The target is a type II toxin-antitoxin system HigB family toxin from Pseudomonadota.

Target sequence: MTHIISYGSISAFIKKHPGSKTSLNTWYQLTSKNNFPNYNALKEIFPSADVVKNDKGVSLTVFNIHGNKYRLIAAIHYNRNKLYIREILTHDEYDKGKWKSN

Starting nanobody, numbered sequentially along the chain: QVKLQQSGGGLVQPGGSLRLSCAASESISSIFAAGWYRQAPGNQRELVATIFSDGYTIYADSVKGRFTISRDNAKNTVYLQMNNLEPGDTAVYYCNLPLERSRGDVDEYWGQGTQVTVSS

All structures and outcomes here were computed rather than measured, with each effect judged by comparing predicted interfaces.

## Variant 1: F32Y

F32Y in CDR1 sharply decreased predicted affinity. The binder's F32 had rested against target residues A75, I76, H77 and Y84, but with tyrosine the complex could not be modelled reliably. The added hydroxyl may have been awkward to accommodate in this partly nonpolar patch. The starting sequence remained the working design.

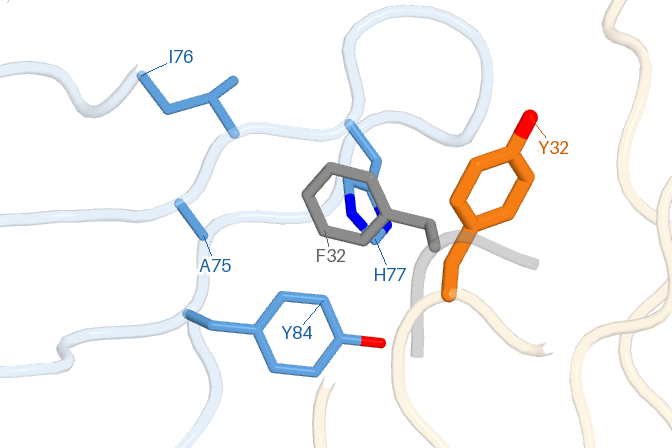
F32Y near target A75, I76, H77 and Y84, with the old side chain gray, the new one orange and target residues blue. Throughout, dashed lines are the polar contacts of just the one model drawn; the description keeps to bonds found in a majority of the models.

## Variant 2: Y56I

Y56I in CDR2 ranked far lower and was dropped. Isoleucine preserved the tyrosine's contacts with target R86 and N102 but lost its hydrogen bond to the R86 backbone. Nonpolar contact alone was apparently not enough here.

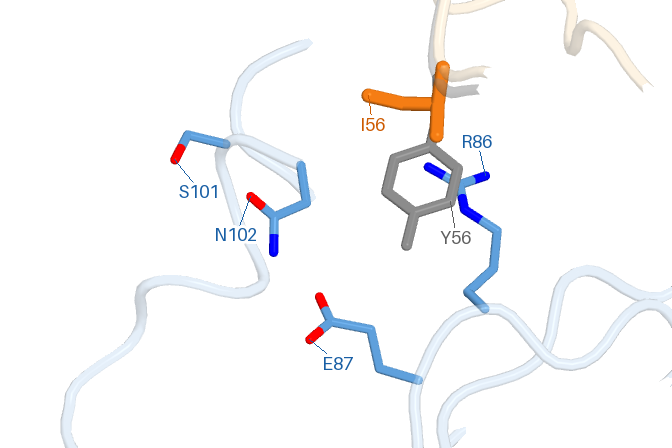
Y56I beside target R86, E87, S101 and N102.

## Variant 3: A34M + P98E

A34M + P98E came out ahead in the prediction and became the working design. In CDR3, P98 had lain against target R80. The glutamate instead formed a salt bridge with K82, hydrogen-bonded to H77 and Y84, and leaned on Y84, all plausible partners for an acidic side chain. Position 34 in CDR1 had no lasting target contact before or after.

Elsewhere, binder Y37 gained a hydrogen bond to target K82, binder I58 met Y84, and binder G104 formed a backbone hydrogen bond with Y78. Binder F32 lost contact with I76 and Y84, as did L47 with Y7. The contacts point toward E98, but the paired mutations could not be credited separately.

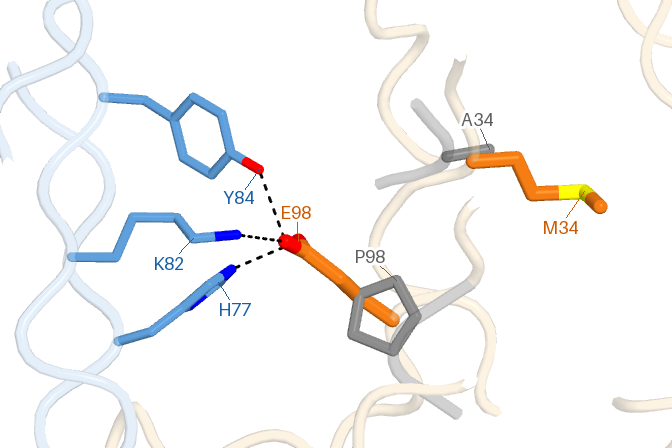
A34M + P98E with target H77, K82 and Y84, the old binder laid onto the new pose.

## Variant 4: T50W

Predicted affinity decreased with T50W in CDR2, which was not kept. Both threonine and tryptophan touched target Y84, and binder F52 gained contact with R86. These contacts do not explain the decline, though the bulky ring may have been a poor fit.

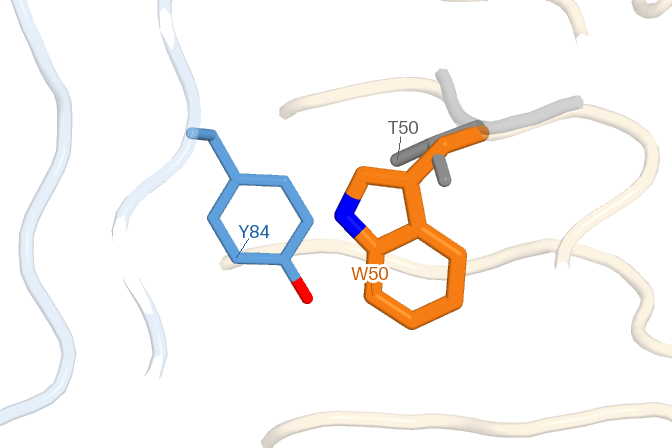
T50W next to target Y84.

## Variant 5: D54N

D54N in CDR2 was expected to reduce affinity greatly and was rejected. The binder's D54 had formed a salt bridge with target R86, a hydrogen bond with target N54 and a backbone hydrogen bond with K56, while touching K56 and V58. The variant yielded no dependable binding arrangement. Asparagine has nearly the shape of aspartate but is neutral, suggesting that the charge mattered.

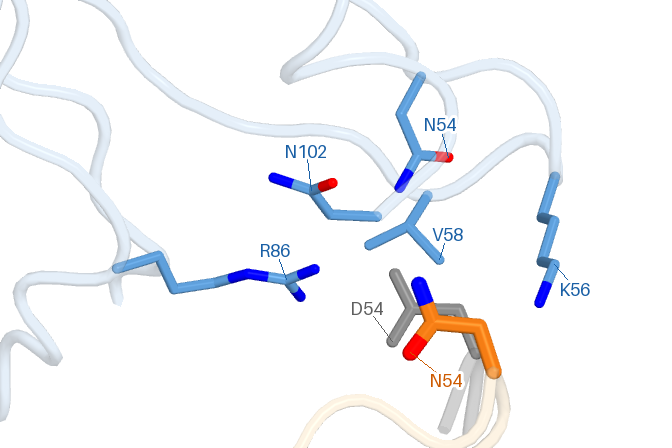
D54N laid onto the earlier design's pose, near target N54, K56, V58, R86 and N102.

## Variant 6: D54A

D54A fell far behind in the prediction, so aspartate stayed. Alanine lacks the carboxylate that could pair with target R86 and hydrogen-bond to target N54, and the binder's position on the toxin became uncertain.

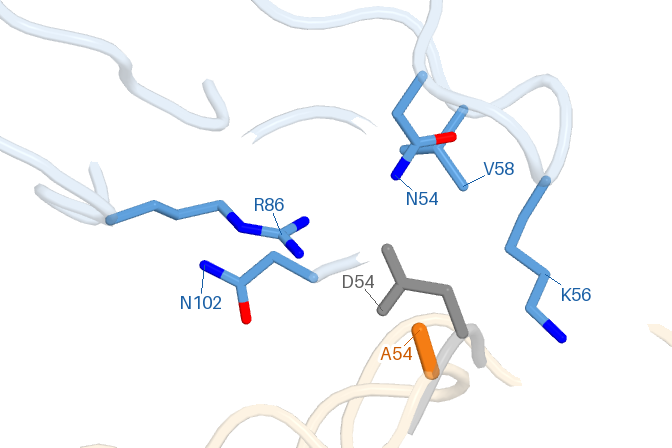
D54A among target N54, K56, V58, R86 and N102.

## Variant 7: F32Y + E98A

F32Y + E98A ranked lower and was set aside. Binder residue 32 kept its contact with target H77 but lost A75. A98 gave up the glutamate's bonds to H77, K82 and Y84. New contacts from binder Y56 to target E87 and binder E108 to R80 apparently did not compensate. Either mutation could have contributed.

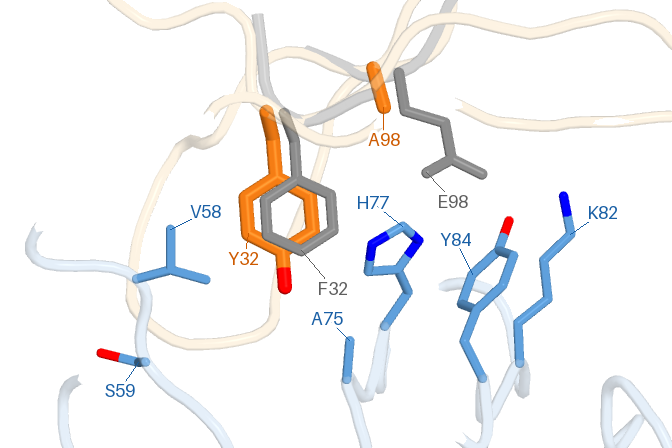
F32Y + E98A with target V58, S59, A75, H77, K82 and Y84.

## Variant 8: E98A

E98A alone also decreased predicted affinity, and E98 was retained. Alanine only grazed target H77, leaving none of the glutamate's polar bonds. Binder Y37 gained a hydrogen bond to target Y84 and E108 reached R80, while F32 lost A75. As a single mutation, this supported a role for the glutamate itself.

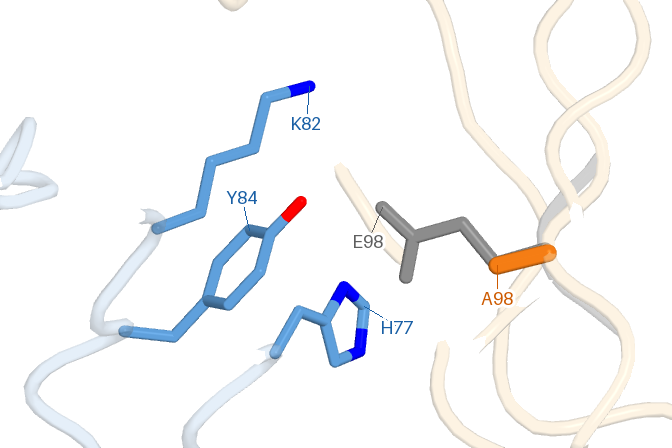
E98A facing target H77, K82 and Y84.

## Variant 9: Y56R

Y56R ranked far below the working design and was discarded. The tyrosine had touched target R86 and N102 and bonded to the R86 backbone, whereas arginine left no trustworthy model of the complex. Repulsion from R86 is possible, but neutral isoleucine also fared badly, so losing the tyrosine's ring and hydroxyl is the likelier common cause.

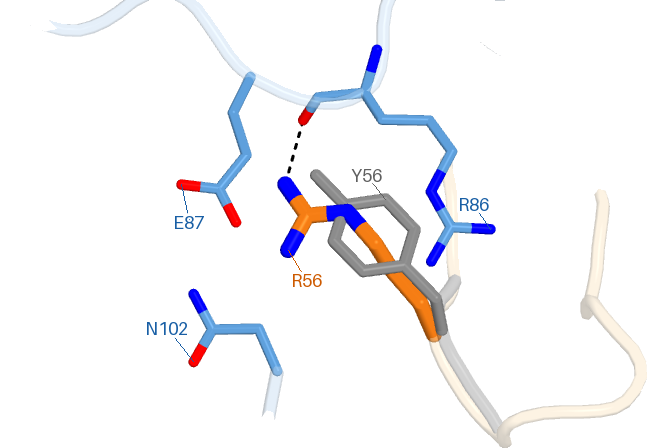
Y56R near target R86, E87 and N102.

## Variant 10: D54T

With D54T, predicted affinity dropped steeply, and the working design stood. No reliable placement of the binder emerged. Threonine can form hydrogen bonds, but it cannot replace the aspartate's salt bridge to target R86.

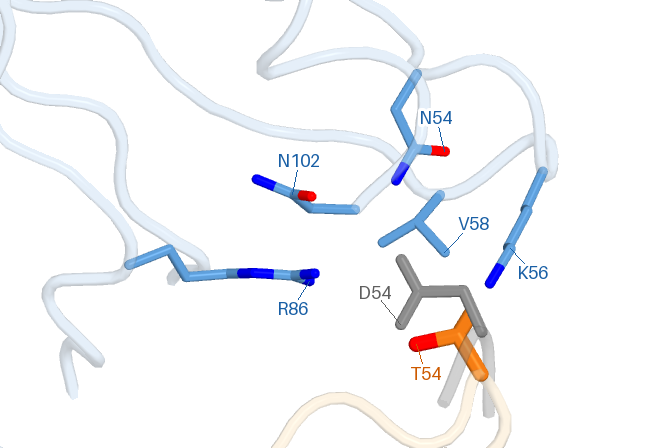
D54T beside target N54, K56, V58, R86 and N102.

## Variant 11: D54G

D54G came out far behind in the prediction and was not adopted. Glycine removes the side chain that had engaged target N54 and R86, and the modelled complex was again doubtful. Extra backbone freedom seemed no substitute for the charge.

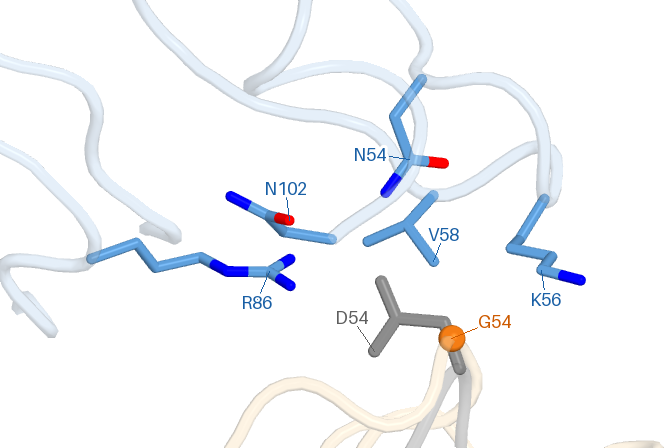
D54G with target N54, K56, V58, R86 and N102.

## Variant 12: E108W

E108W in CDR3 was expected to reduce affinity and was dropped. The glutamate's salt bridge with target K82 gave way to tryptophan lying against R80 and K82. This basic patch appeared to prefer an opposite charge to a large aromatic surface.

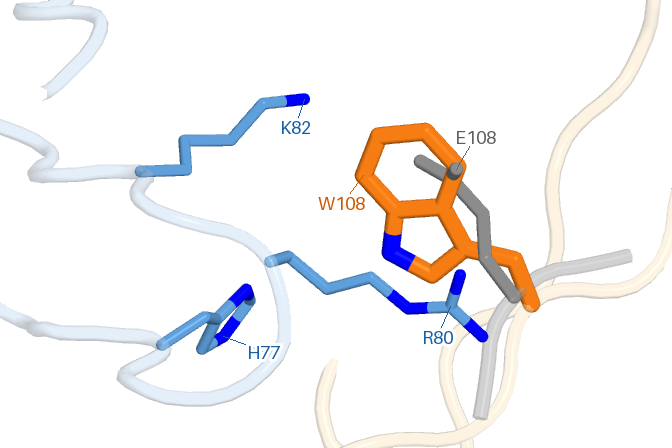
E108W near target H77, R80 and K82.

## Variant 13: R103P

R103P in CDR3 ranked higher and joined the working design. The arginine had only brushed target Y78, and the proline had similarly faint contact with S59. Binder F52 gained contact with target R86, while binder D105 lost a hydrogen bond to the N79 backbone. The contacts offer no clear explanation, although proline may have steadied the loop by restricting its backbone.

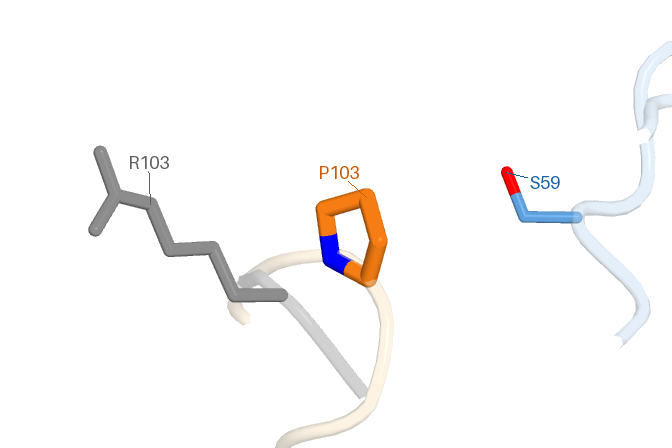
R103P beside target S59.

## Variant 14: D105Y

Predicted affinity increased with D105Y in CDR3, and the mutation was carried forward. Aspartate had touched target N79. Tyrosine kept that contact, added Y78 and hydrogen-bonded to the backbone of P37. Its ring probably suited this loop surface by covering more of it while placing a hydroxyl within reach of the backbone.

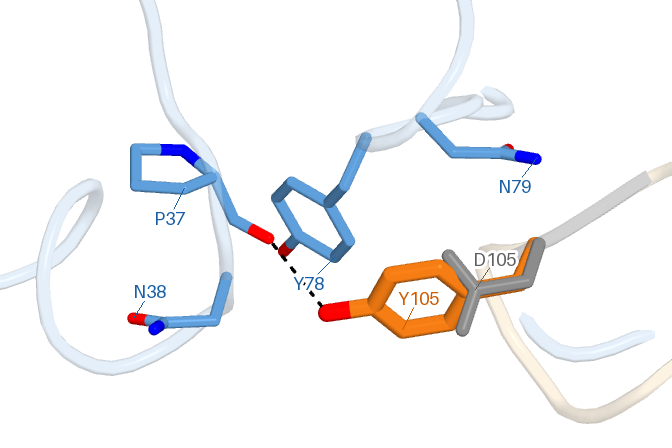
D105Y with target P37, N38, Y78 and N79.

## Variant 15: F32Y + E98P

F32Y + E98P ranked far lower, leaving the working design unchanged. This time Y32 preserved the contacts with target V58, A75 and H77 and added a hydrogen bond to the S59 backbone, so tyrosine could be accommodated. P98 still touched H77 but lost the glutamate's hydrogen bonds and its K82 salt bridge. Binder F52 shifted from target R86 to A75, and binder E108 gained a salt bridge with R80. Losing E98 probably contributed, given the E98A result, but F32Y had also fared badly alone.

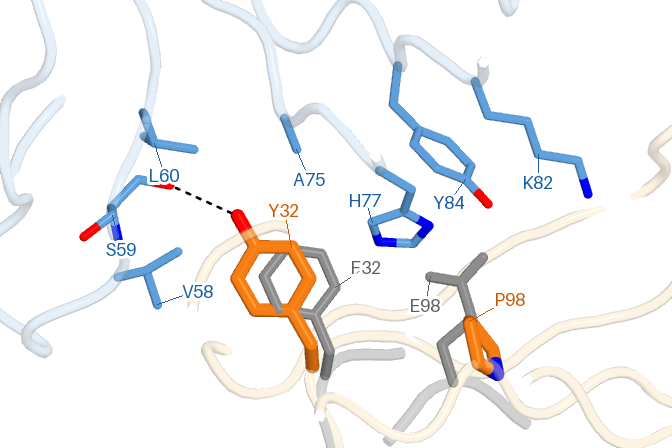
F32Y + E98P among target V58, S59, A75, H77, K82 and Y84.

## Variant 16: D54P + Y105M

D54P + Y105M was expected to reduce affinity severely and was rejected. No credible binding geometry was found. Proline removed the charge facing target R86, and methionine removed the hydroxyl that had bonded to target P37. The earlier changes at position 54 suggest that D54P could have sufficed, so the effect of Y105M remained unknown.

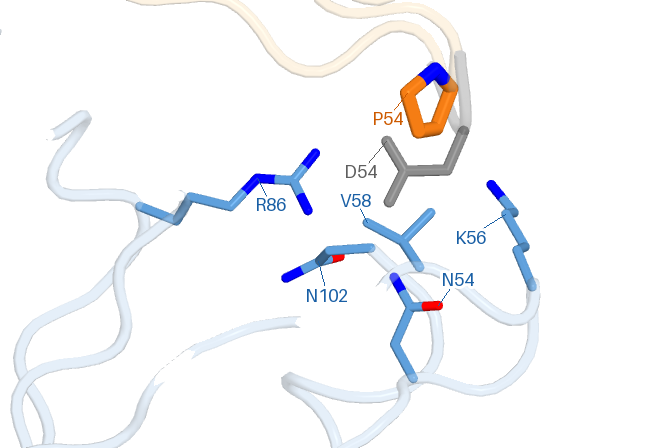
D54P near target N54, K56, V58, R86 and N102.

## Variant 17: D54K

D54K greatly decreased predicted affinity and was not kept. Lysine retained the backbone hydrogen bond to target K56 and contact with K56 and V58, but lost the R86 salt bridge, the hydrogen bond to target N54 and contact with N102. Binder F32 also lost V58, and F52 lost R86. As with the other replacements here, the missing carboxylate was the likely cause, perhaps compounded by positive charge near K56 and R86.

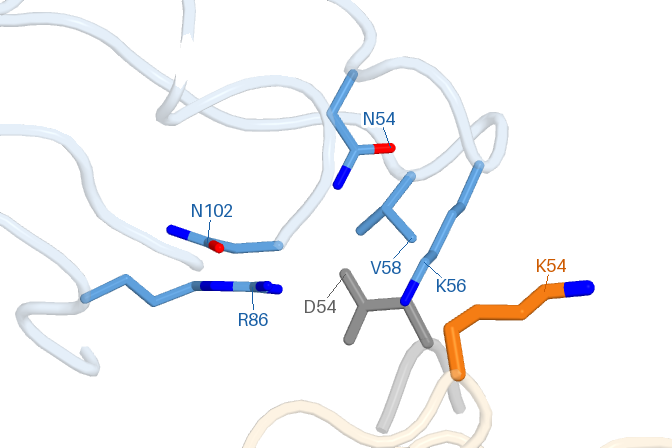
D54K facing target N54, K56, V58, R86 and N102.

## Variant 18: F52W + G104M

F52W + G104M came out behind in the prediction and was set aside. In CDR2, W52 added target A75 and H77 to the phenylalanine's contacts with Y84 and R86. In CDR3, M104 kept the backbone hydrogen bond with Y78 and settled against V51, S59 and Y78. Binder V106 and E108 also engaged R80.

However, binder E98 lost its salt bridge with target K82, F32 lost A75, and T50 lost Y84. The added bulk may have disturbed these neighbors, though neither mutation was tested alone.

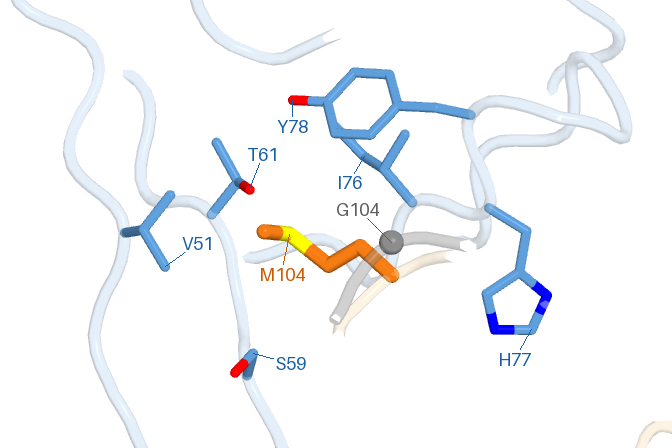
G104M with target V51, S59, T61, I76, H77 and Y78.

## The final design

The best design combined A34M + P98E + R103P + D105Y. It ranked far higher than the starting nanobody, and its interface was predicted with confidence.

Final sequence: QVKLQQSGGGLVQPGGSLRLSCAASESISSIFAMGWYRQAPGNQRELVATIFSDGYTIYADSVKGRFTISRDNAKNTVYLQMNNLEPGDTAVYYCNLELERSPGYVDEYWGQGTQVTVSS

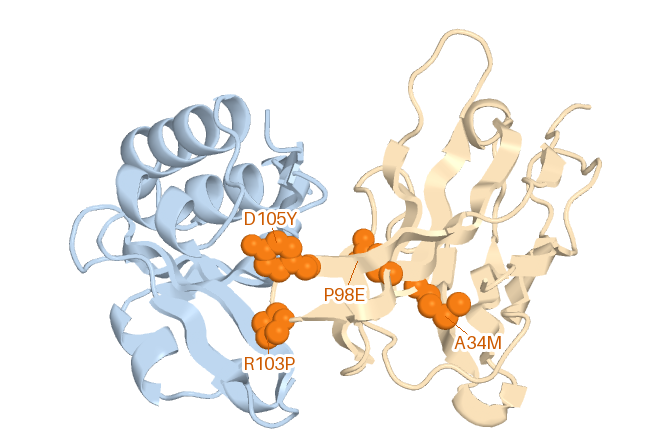
The final complex, with the target pale blue, the binder pale orange and side chains that differ from the start as orange spheres.

## What this target wants

The predictions favored acidic binder residues opposite the target's basic ones: D54 at R86, and E98 and E108 at K82, with E98 also bonding to H77 and Y84. They favored tyrosines at binder positions 56 and 105, each combining surface contact with a hydrogen bond to the target backbone. Between these sites, binder F32 covered target V58, A75 and H77, while T50, F52 and I58 surrounded target Y84. Proline was preferred to arginine at position 103, possibly for loop shape, and M34 had no established role.

The predictions argued most consistently against replacing D54, even with asparagine. They also disfavored replacing Y56, removing the charge at 98 or 108, and introducing tyrosine at 32. Every variant that added a tryptophan ranked lower, even when it made new contacts, so extra bulk was a poor substitute for well-placed charges and hydrogen bonds in these models.